Student: Which surface of the YedD-like protein from Raoultella sp. BIGb0138 does this 85-residue minibinder cover?

Target: MKKIVIAGALFTLAGCVQVDNYDEVVKAPAPAGLEGYWQSKGPQSEMMSPDAIASLMVTKNGDTFDCRQWQRVIALPGKLMQRDDQVYNVTSGLDVYPVERSGNTLRYDRMTLTRVDRLTAECEQAWKKAAAETSAP

Starting binder: SEEEEEELAEAEEGGEPLTPADQADKKQLIQALEKLLKKLKKKPNSGENIAVAKSLLKLAKGAKSQRGLDIADDRKMRHFMREGQ

Here is the predicted structure of the unmutated complex.
């Protein structure tokens, strides 16, 4: 414990938008055209398997779901955040990514995603599991 | 490094144990990272990516819980899925 990982940012360097407390993020509604499902088409880099898929779901009220699959399915709920006229997705893991739409193309985490009609089967299962675990009484 | 080992150990606290299916996933993750590392060693100007791949390989091999395995796979995906990697 002597090398305590600071709950705040240990490296608060200039040039990156950072969030220290997910619960304090003020969720922004989705701008026009951002709501829906977005998915990578093919490998996003030379190092990636063609089986690796990144998906982002965005709801009208600004809830998001960042779901990536390769060996495992890793899904993170998130919130849209608006800061300085830029929209970001803030994941529950405190990742902060600008989100920029151009028609049916979305730039997200240095990836190019394309609008699709639904999540993959694997990400849909992860979403339903997450929703069931957070159901209000 | 020693700091990474301590961070993994803290992340492993309270994690669910690896099931047989998780062990198979772990083997596949290790194999994927080894293959990736071989590919990177053939590319010019890959020193940073090689260091990342070696670090992830150490994390994957050391993973003792579902959470630890998820961390290794997630970091691999978030680093190597991006354009320019």
């Amino acid at each position: 414990m002597k090398k305590i990982v600071i709950a705040g940012a240990l490296f608060t360097l200039a040039g990156c938008v950072q969030v220290d407390n997910y619960d304090e993020v003020v969720k922004a509604p989705a701008p026009a055209g951002l709501e829906g499902y977005w998915q990578s088409k093919g490998p996003q880099s030379e190092m990636m398997s063609p089986d690796a898929i990144a998906s982002l779901m965005v709801t009208k009220n600004g809830d998001t779901f960042d779901c990536r699959q390769w060996q495992r399915v890793i899904a993170l709920p998130g919130k849209l955040m608006q800061r300085d006229d830029q929209v970001y997705n803030v994941t529950s893991g405190l990742d902060v990514y600008p989100v920029e739409r151009s028609g049916n193309t979305l730039r997200y985490d240095r990836m190019t995603l394309t609008r699709v009609d639904r999540l993959t089967a694997e990400c849909e299962q992860a979403w339903k599991k997450a929703a069931a675990e957070t159901s209000a009484p | 490094s020693e700091e990474e080992e301590e961070e993994l150990a803290e992340a492993e606290e309270g994690g669910e144990p690896l099931t047989p299916a998780d062990q198979a996933d772990k083997k596949q993750l290790i194999q994927a990272l080894e293959k990736l590392l071989k590919k990177l060693k053939k590319k010019p100007n890959s020193g940073e990516n090689i260091a990342v791949a070696k670090s992830l390989l150490k994390l994957a091999k050391g993973a003792k819980s579902q959470r630890g395995l998820d961390i290794a796979d997630d970091r691999k995906m978030r680093h190597f899925m991006r354009e320019g990697q």

Tutor: It covers strands and adjoining loops, including the target's Q44 to M48, R68 to I74, and R107 to M111, mainly with its second and fourth helices and its tail. All structures and binding effects here are computed rather than measured.

Student: Do the binder mutations K76→F and M77→F together impair binding?

Tutor: No, predicted binding improves. In the fourth helix, F76 gives up lysine's hydrogen bond to target Q71, keeps W70 and adds M48. F77 trades target W70 and I74 for A52, I53 and A54, staying against R68 and Q69. Aromatic rings plausibly suit this largely nonpolar patch, though neither mutation can take sole credit. This mutant becomes the reference, the best design so far, on which the next is built.

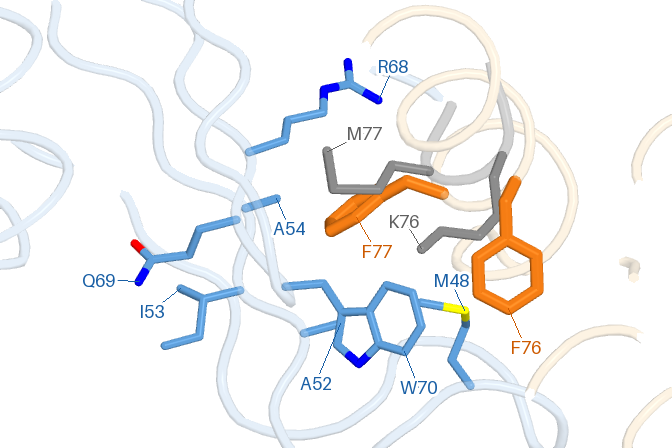
K76→F and M77→F near target M48, A52 to A54 and R68 to W70, with old side chains gray, new ones orange and target residues blue. Here and below, any dashes link polar atoms that lie close in one sampled model; a bond that most other predictions lack is treated as absent in the text.

Student: Can you tell me whether Q66→L with R78→N damages the interface?

Tutor: Yes, binding likely suffers. Both sit in the fourth helix. Position 66 only grazes target R72 either way, but N78 loses arginine's salt bridge to target D95. Binder D22 and D25 also lose their bridges to R72, although D73 gains one. Weaker charge pairing may be responsible.

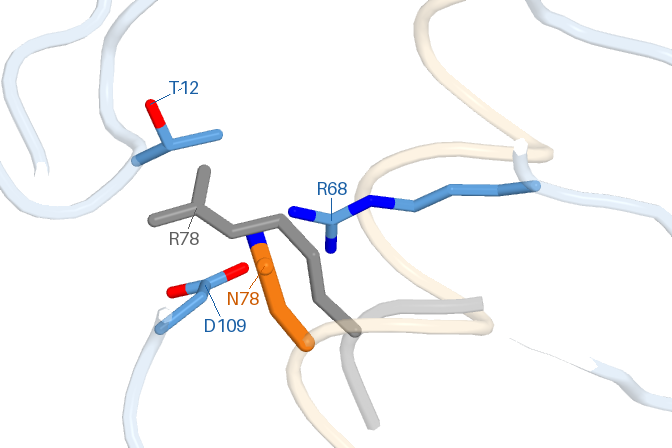
R78→N near target R68 and D109, with the old binder overlaid on the new pose.

Student: Following F77→H, how does the binder compare with the reference?

Tutor: It is predicted to bind comparably. Histidine leaves target A52, I53 and A54 but keeps R68 and Q69 and picks up M48. A smaller, more polar ring seems adequate here. The reference keeps F77.

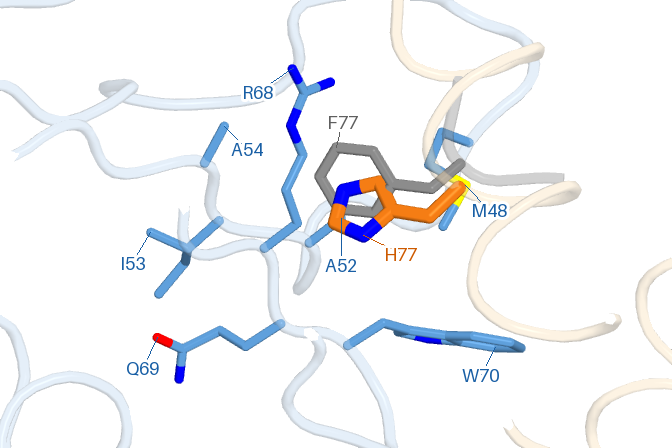
F77→H among target M48, A52 to A54 and R68 to W70.

Student: Hypothetically, would D74→P make binding worse or better?

Tutor: Far worse, by prediction. The binder's D74 rests against the target's I74, and with proline there is no reliable model of the complex. Proline lacks a backbone amide hydrogen and probably disrupts the fourth helix, which carries much of the interface.

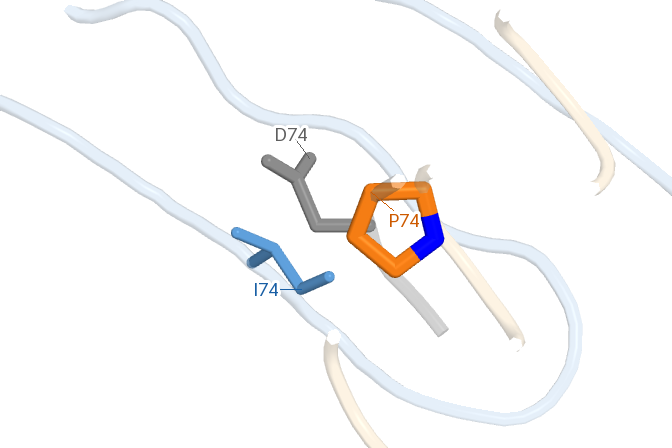
D74→P beside target I74.

Student: If I'm weighing an order for L69→Y, does it bind better or worse than the reference?

Tutor: Worse; predicted binding drops. Like leucine, this fourth-helix tyrosine leans on target R72, and it adds a hydrogen bond to Q71. Meanwhile, binder F77 loses target A54. The larger ring may nudge the helix, but the contacts don't settle the cause.

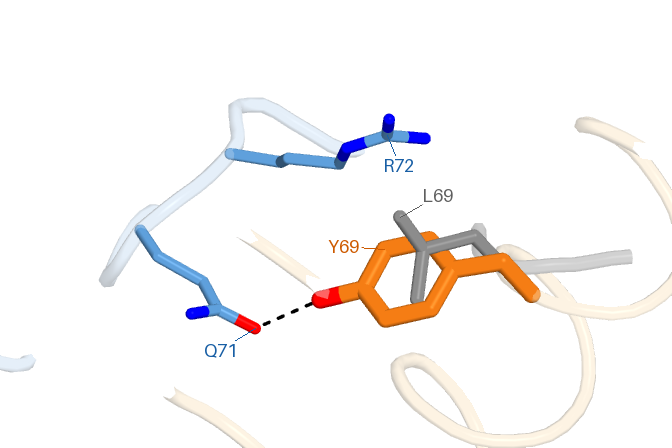
L69→Y beside target Q71 and R72.

Student: Does K43→Y with R82→Q improve binding, or is it a liability?

Tutor: It's a predicted liability. Y43, in a binder loop, stays against target M47 but loses lysine's salt bridge to E46. In the tail, Q82 replaces a salt bridge to target D109 with hydrogen bonding. The pose also shifts. Either lost charge could matter.

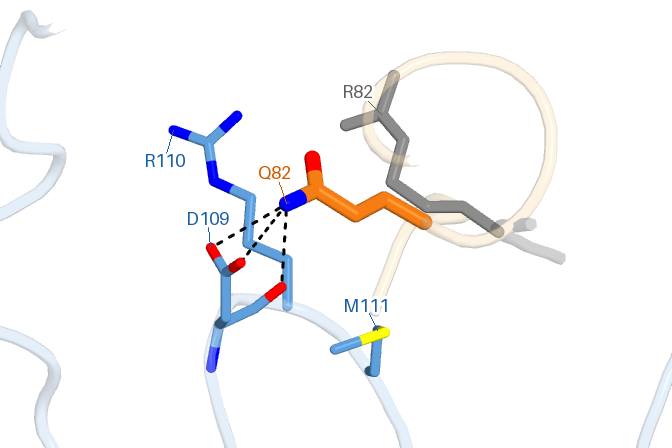
R82→Q near target D109, R110 and M111, with the old binder overlaid on the new pose.

Student: Does Q66→E impair binding?

Tutor: No, modelled binding improves, and E66 is carried forward. Glutamine only brushes target R72, whereas glutamate forms a salt bridge with target K3. That pairing may explain the gain, though K3 lies near a chain end, outside the main site, so I would be cautious about it.

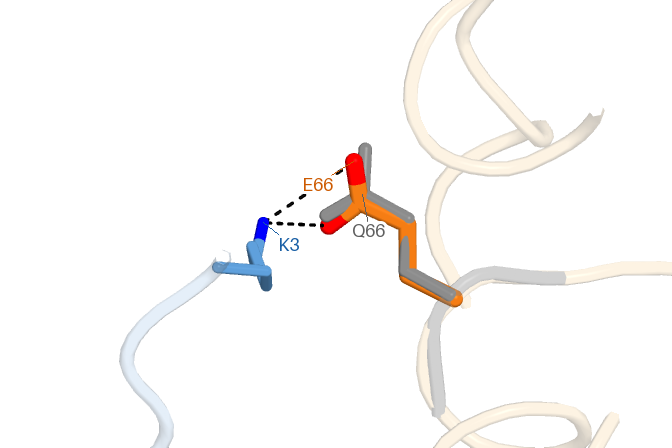
Q66→E with target K3, the old binder overlaid on the new pose.

Student: Would you say A32→I with R78→Y damages the interface?

Tutor: Yes, binding likely suffers badly. Position 32, in the second helix, touches target W70 as either residue. R78 lies against target R68, despite their like charges, and hydrogen bonds to Y97, while Y78 finds no lasting partner. Losing arginine's long polar reach is a plausible cause, but the bulkier I32 could contribute.

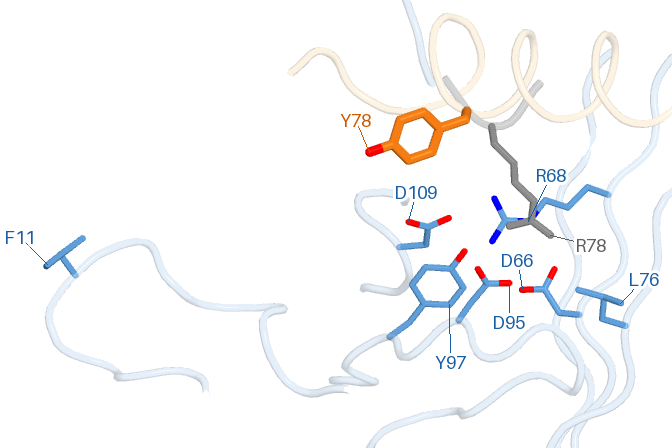
R78→Y near target D66, R68, D95 and Y97.

Student: After Q28→A and L59→V, how does the binder compare with the reference?

Tutor: It is predicted to bind better, so both mutations stay. In the second helix, Q28 touches target W70 and hydrogen bonds to Q71, whereas alanine hardly reaches Q71. Position 59, in the third helix, has no consistent target contact either way. Binder R78 regains its bridge to target D95, but the local contacts don't explain the gain.

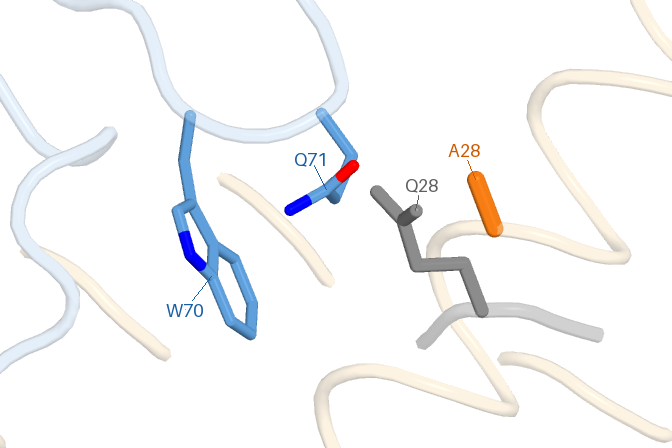
Q28→A beside target W70 and Q71.

Student: In principle, would D73→H make binding worse or better?

Tutor: Neither, in the predictions, so D73 stays. This fourth-helix aspartate touches target W70 and R72 and hydrogen bonds to the backbone of Q71 and R72. Histidine gives up those bonds and lies against R72 and I74. Binder F77 also gains target M48 and I74, so new packing may offset the losses.

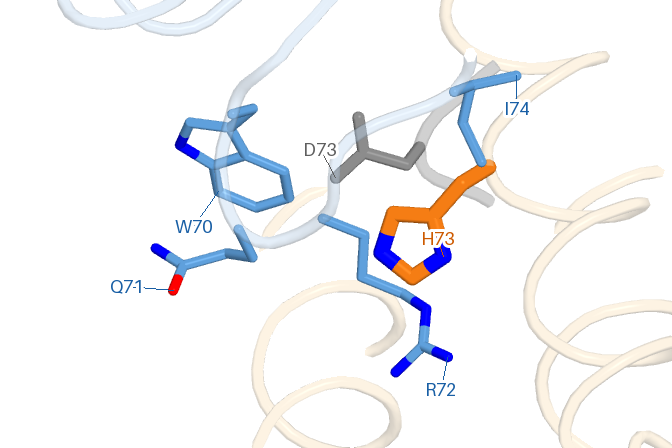
D73→H among target W70, Q71, R72 and I74.

Student: Suppose I'm considering ordering L40→F. Does it bind better or worse than the reference?

Tutor: Much worse; expected binding drops sharply. Both side chains meet target M47 from the second helix, but farther along that helix, binder L29 loses target W70 and Q71. The ring may be too bulky for this spot and displace the helix.

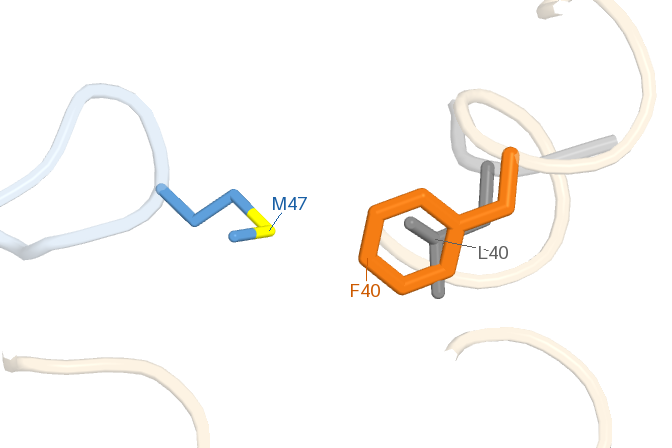
L40→F against target M47, with the old binder overlaid on the new pose.

Student: Is D25→Y an improvement or a liability?

Tutor: A liability, as modelled. From the second helix, D25 forms a salt bridge with target R72. Tyrosine lies against Q71 and R72 but has no charge to offer, and binder L69 and D73 lose their packing against R72. Added bulk apparently cannot replace the ion pair.

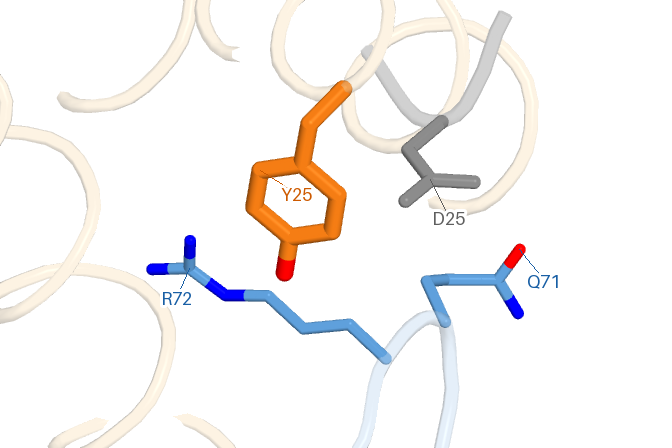
D25→Y beside target Q71 and R72.

Student: Does E83→M impair binding?

Tutor: Yes, predicted binding is severely impaired. In the tail, E83 forms a salt bridge with target R107 and hydrogen bonds to T112 and, backbone to backbone, to R110. Methionine loses all of that, merely skimming Q44 and S45, and the pose shifts. The glutamate appears to anchor this end of the binder.

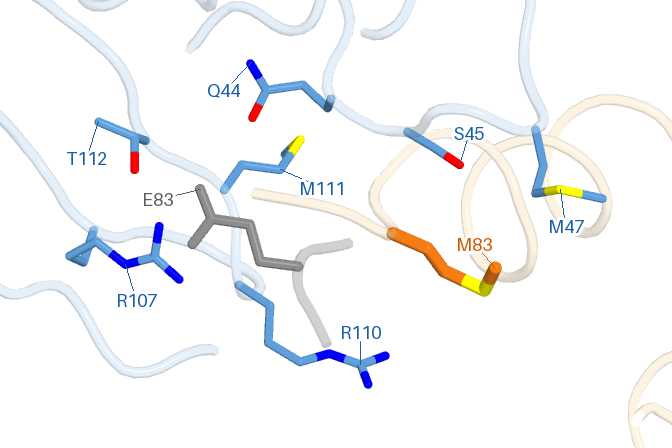
E83→M near target Q44, S45, R107, R110 and T112.

Student: Can you tell me whether D25→S damages the interface?

Tutor: Yes, binding likely suffers. Serine hydrogen bonds to target R72, but the salt bridge is gone. Since a large and a small neutral replacement both fall short, negative charge is probably what position 25 supplies.

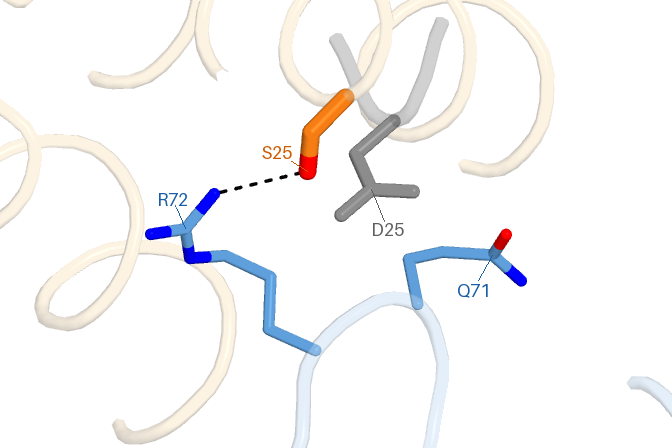
D25→S beside target Q71 and R72.

Student: Following D70→Q, how does the binder compare with the reference?

Tutor: It is predicted to bind far worse. In the fourth helix, D70 pairs with target R72 and touches I74, while glutamine scarcely reaches R72. Binder E66 and D73 form bridges to R72 instead, and D22 loses its own. That suggests the placement of an acid matters as well as its presence.

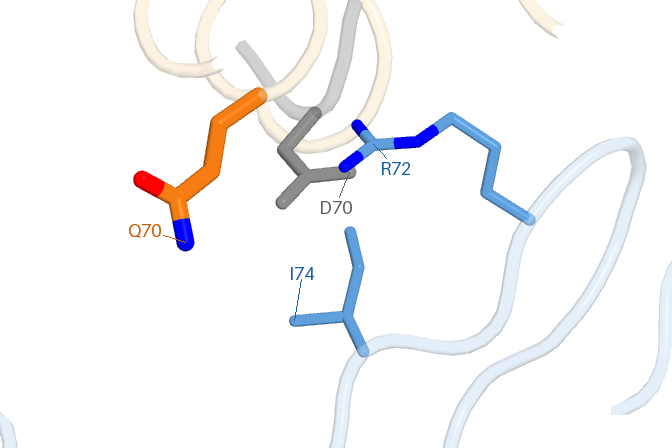
D70→Q near target R72 and I74.

Student: Hypothetically, would D73→F make binding worse or better?

Tutor: Better, by prediction, making this the new reference. Aspartate's hydrogen bonds to the target backbone disappear, but the ring spreads across target W70, Q71, R72 and I74. The pose shifts, and binder F77 also reaches I74. Histidine covers less of this stretch and only breaks even, so broad nonpolar packing may be the advantage.

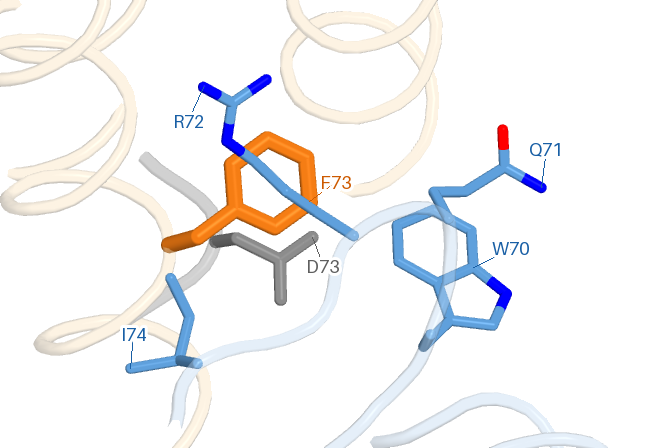
D73→F against target W70, Q71, R72 and I74.

Student: If I were ordering A28→K with L36→A, would it bind better or worse than the reference?

Tutor: Neither, it's predicted to be about the same, and the reference stands. K28 touches target Q71 as alanine does, and A36 still meets M47 despite being smaller than leucine. Both second-helix positions seem tolerant, although opposing effects could cancel.

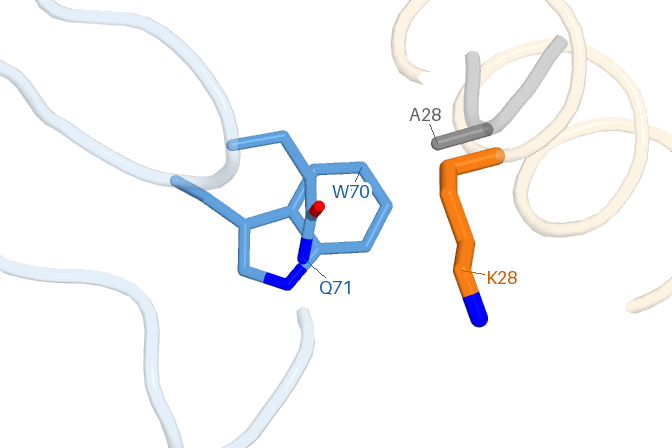
A28→K near target W70 and Q71.

Student: Does A28→N with F77→N improve binding, or is it a liability?

Tutor: It's an expected liability. N28 adds a hydrogen bond to target Q71. However, F77 now covers target R68, Q69, W70 and I74, and N77 keeps only R68. Since histidine is tolerated there, losing the ring is a reasonable suspect, though N28 cannot be cleared.

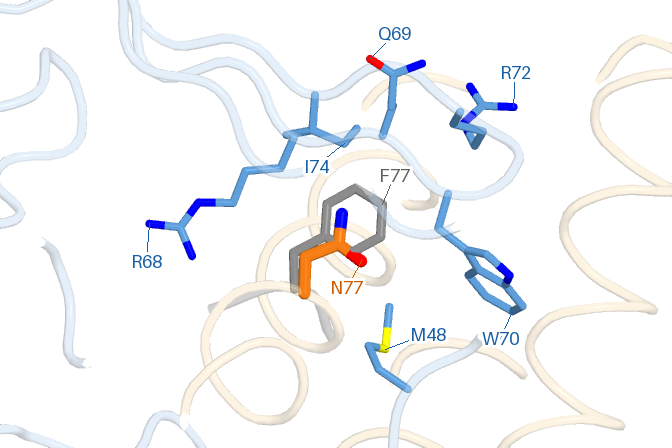
F77→N near target R68, Q69, W70 and I74.

Student: Does K39→H impair binding?

Tutor: No; predicted binding is left intact. K39, in the second helix, hydrogen bonds to the backbone of target E46, whereas histidine only skims E46 and M47. That bond seems dispensable, but with no gain, the reference keeps lysine.

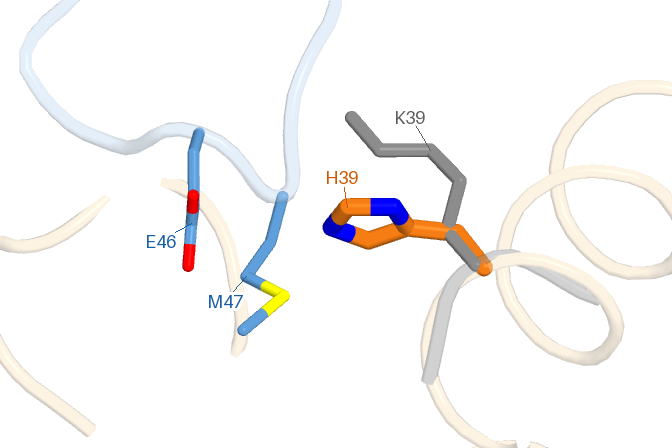
K39→H beside target E46 and M47.

Student: Which design comes out best overall?

Tutor: The one carrying Q28→A, L59→V, Q66→E, D73→F, K76→F and M77→F. It is predicted to bind far better than the start, with a confidently modelled interface, though E66's bridge to target K3 is not among its final contacts.

Final binder: SEEEEEELAEAEEGGEPLTPADQADKKALIQALEKLLKKLKKKPNSGENIAVAKSLLKVAKGAKSERGLDIAFDRFFRHFMREGQ

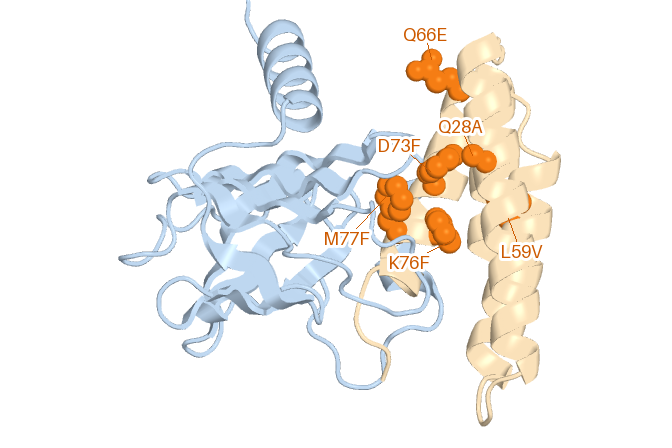
The final complex, with the target pale blue, the binder pale orange and side chains that differ from the start as orange spheres.

Student: So what does this target want from a binder?

Tutor: The predictions favor a nonpolar core bordered by well-placed charges. Phenylalanines at binder 73, 76 and 77 cover target M48 and the stretch from R68 to I74, with F80 and M81 continuing the packing. Target M47 suits leucine at binder 40.

They also favor acids at binder 25 and 70, alongside D22, around target R72, and glutamate at 83 facing target R107. Binder K43, R78 and R82 pair with target E46, D66 or D95, and D109 respectively, though the evidence for keeping them comes only from double mutants. Binder positions 28, 36 and 39 look more forgiving.

The things to avoid are neutralizing D25, D70 or E83, putting proline into the fourth helix, and swapping the binder's L40 or L69 for bulky rings.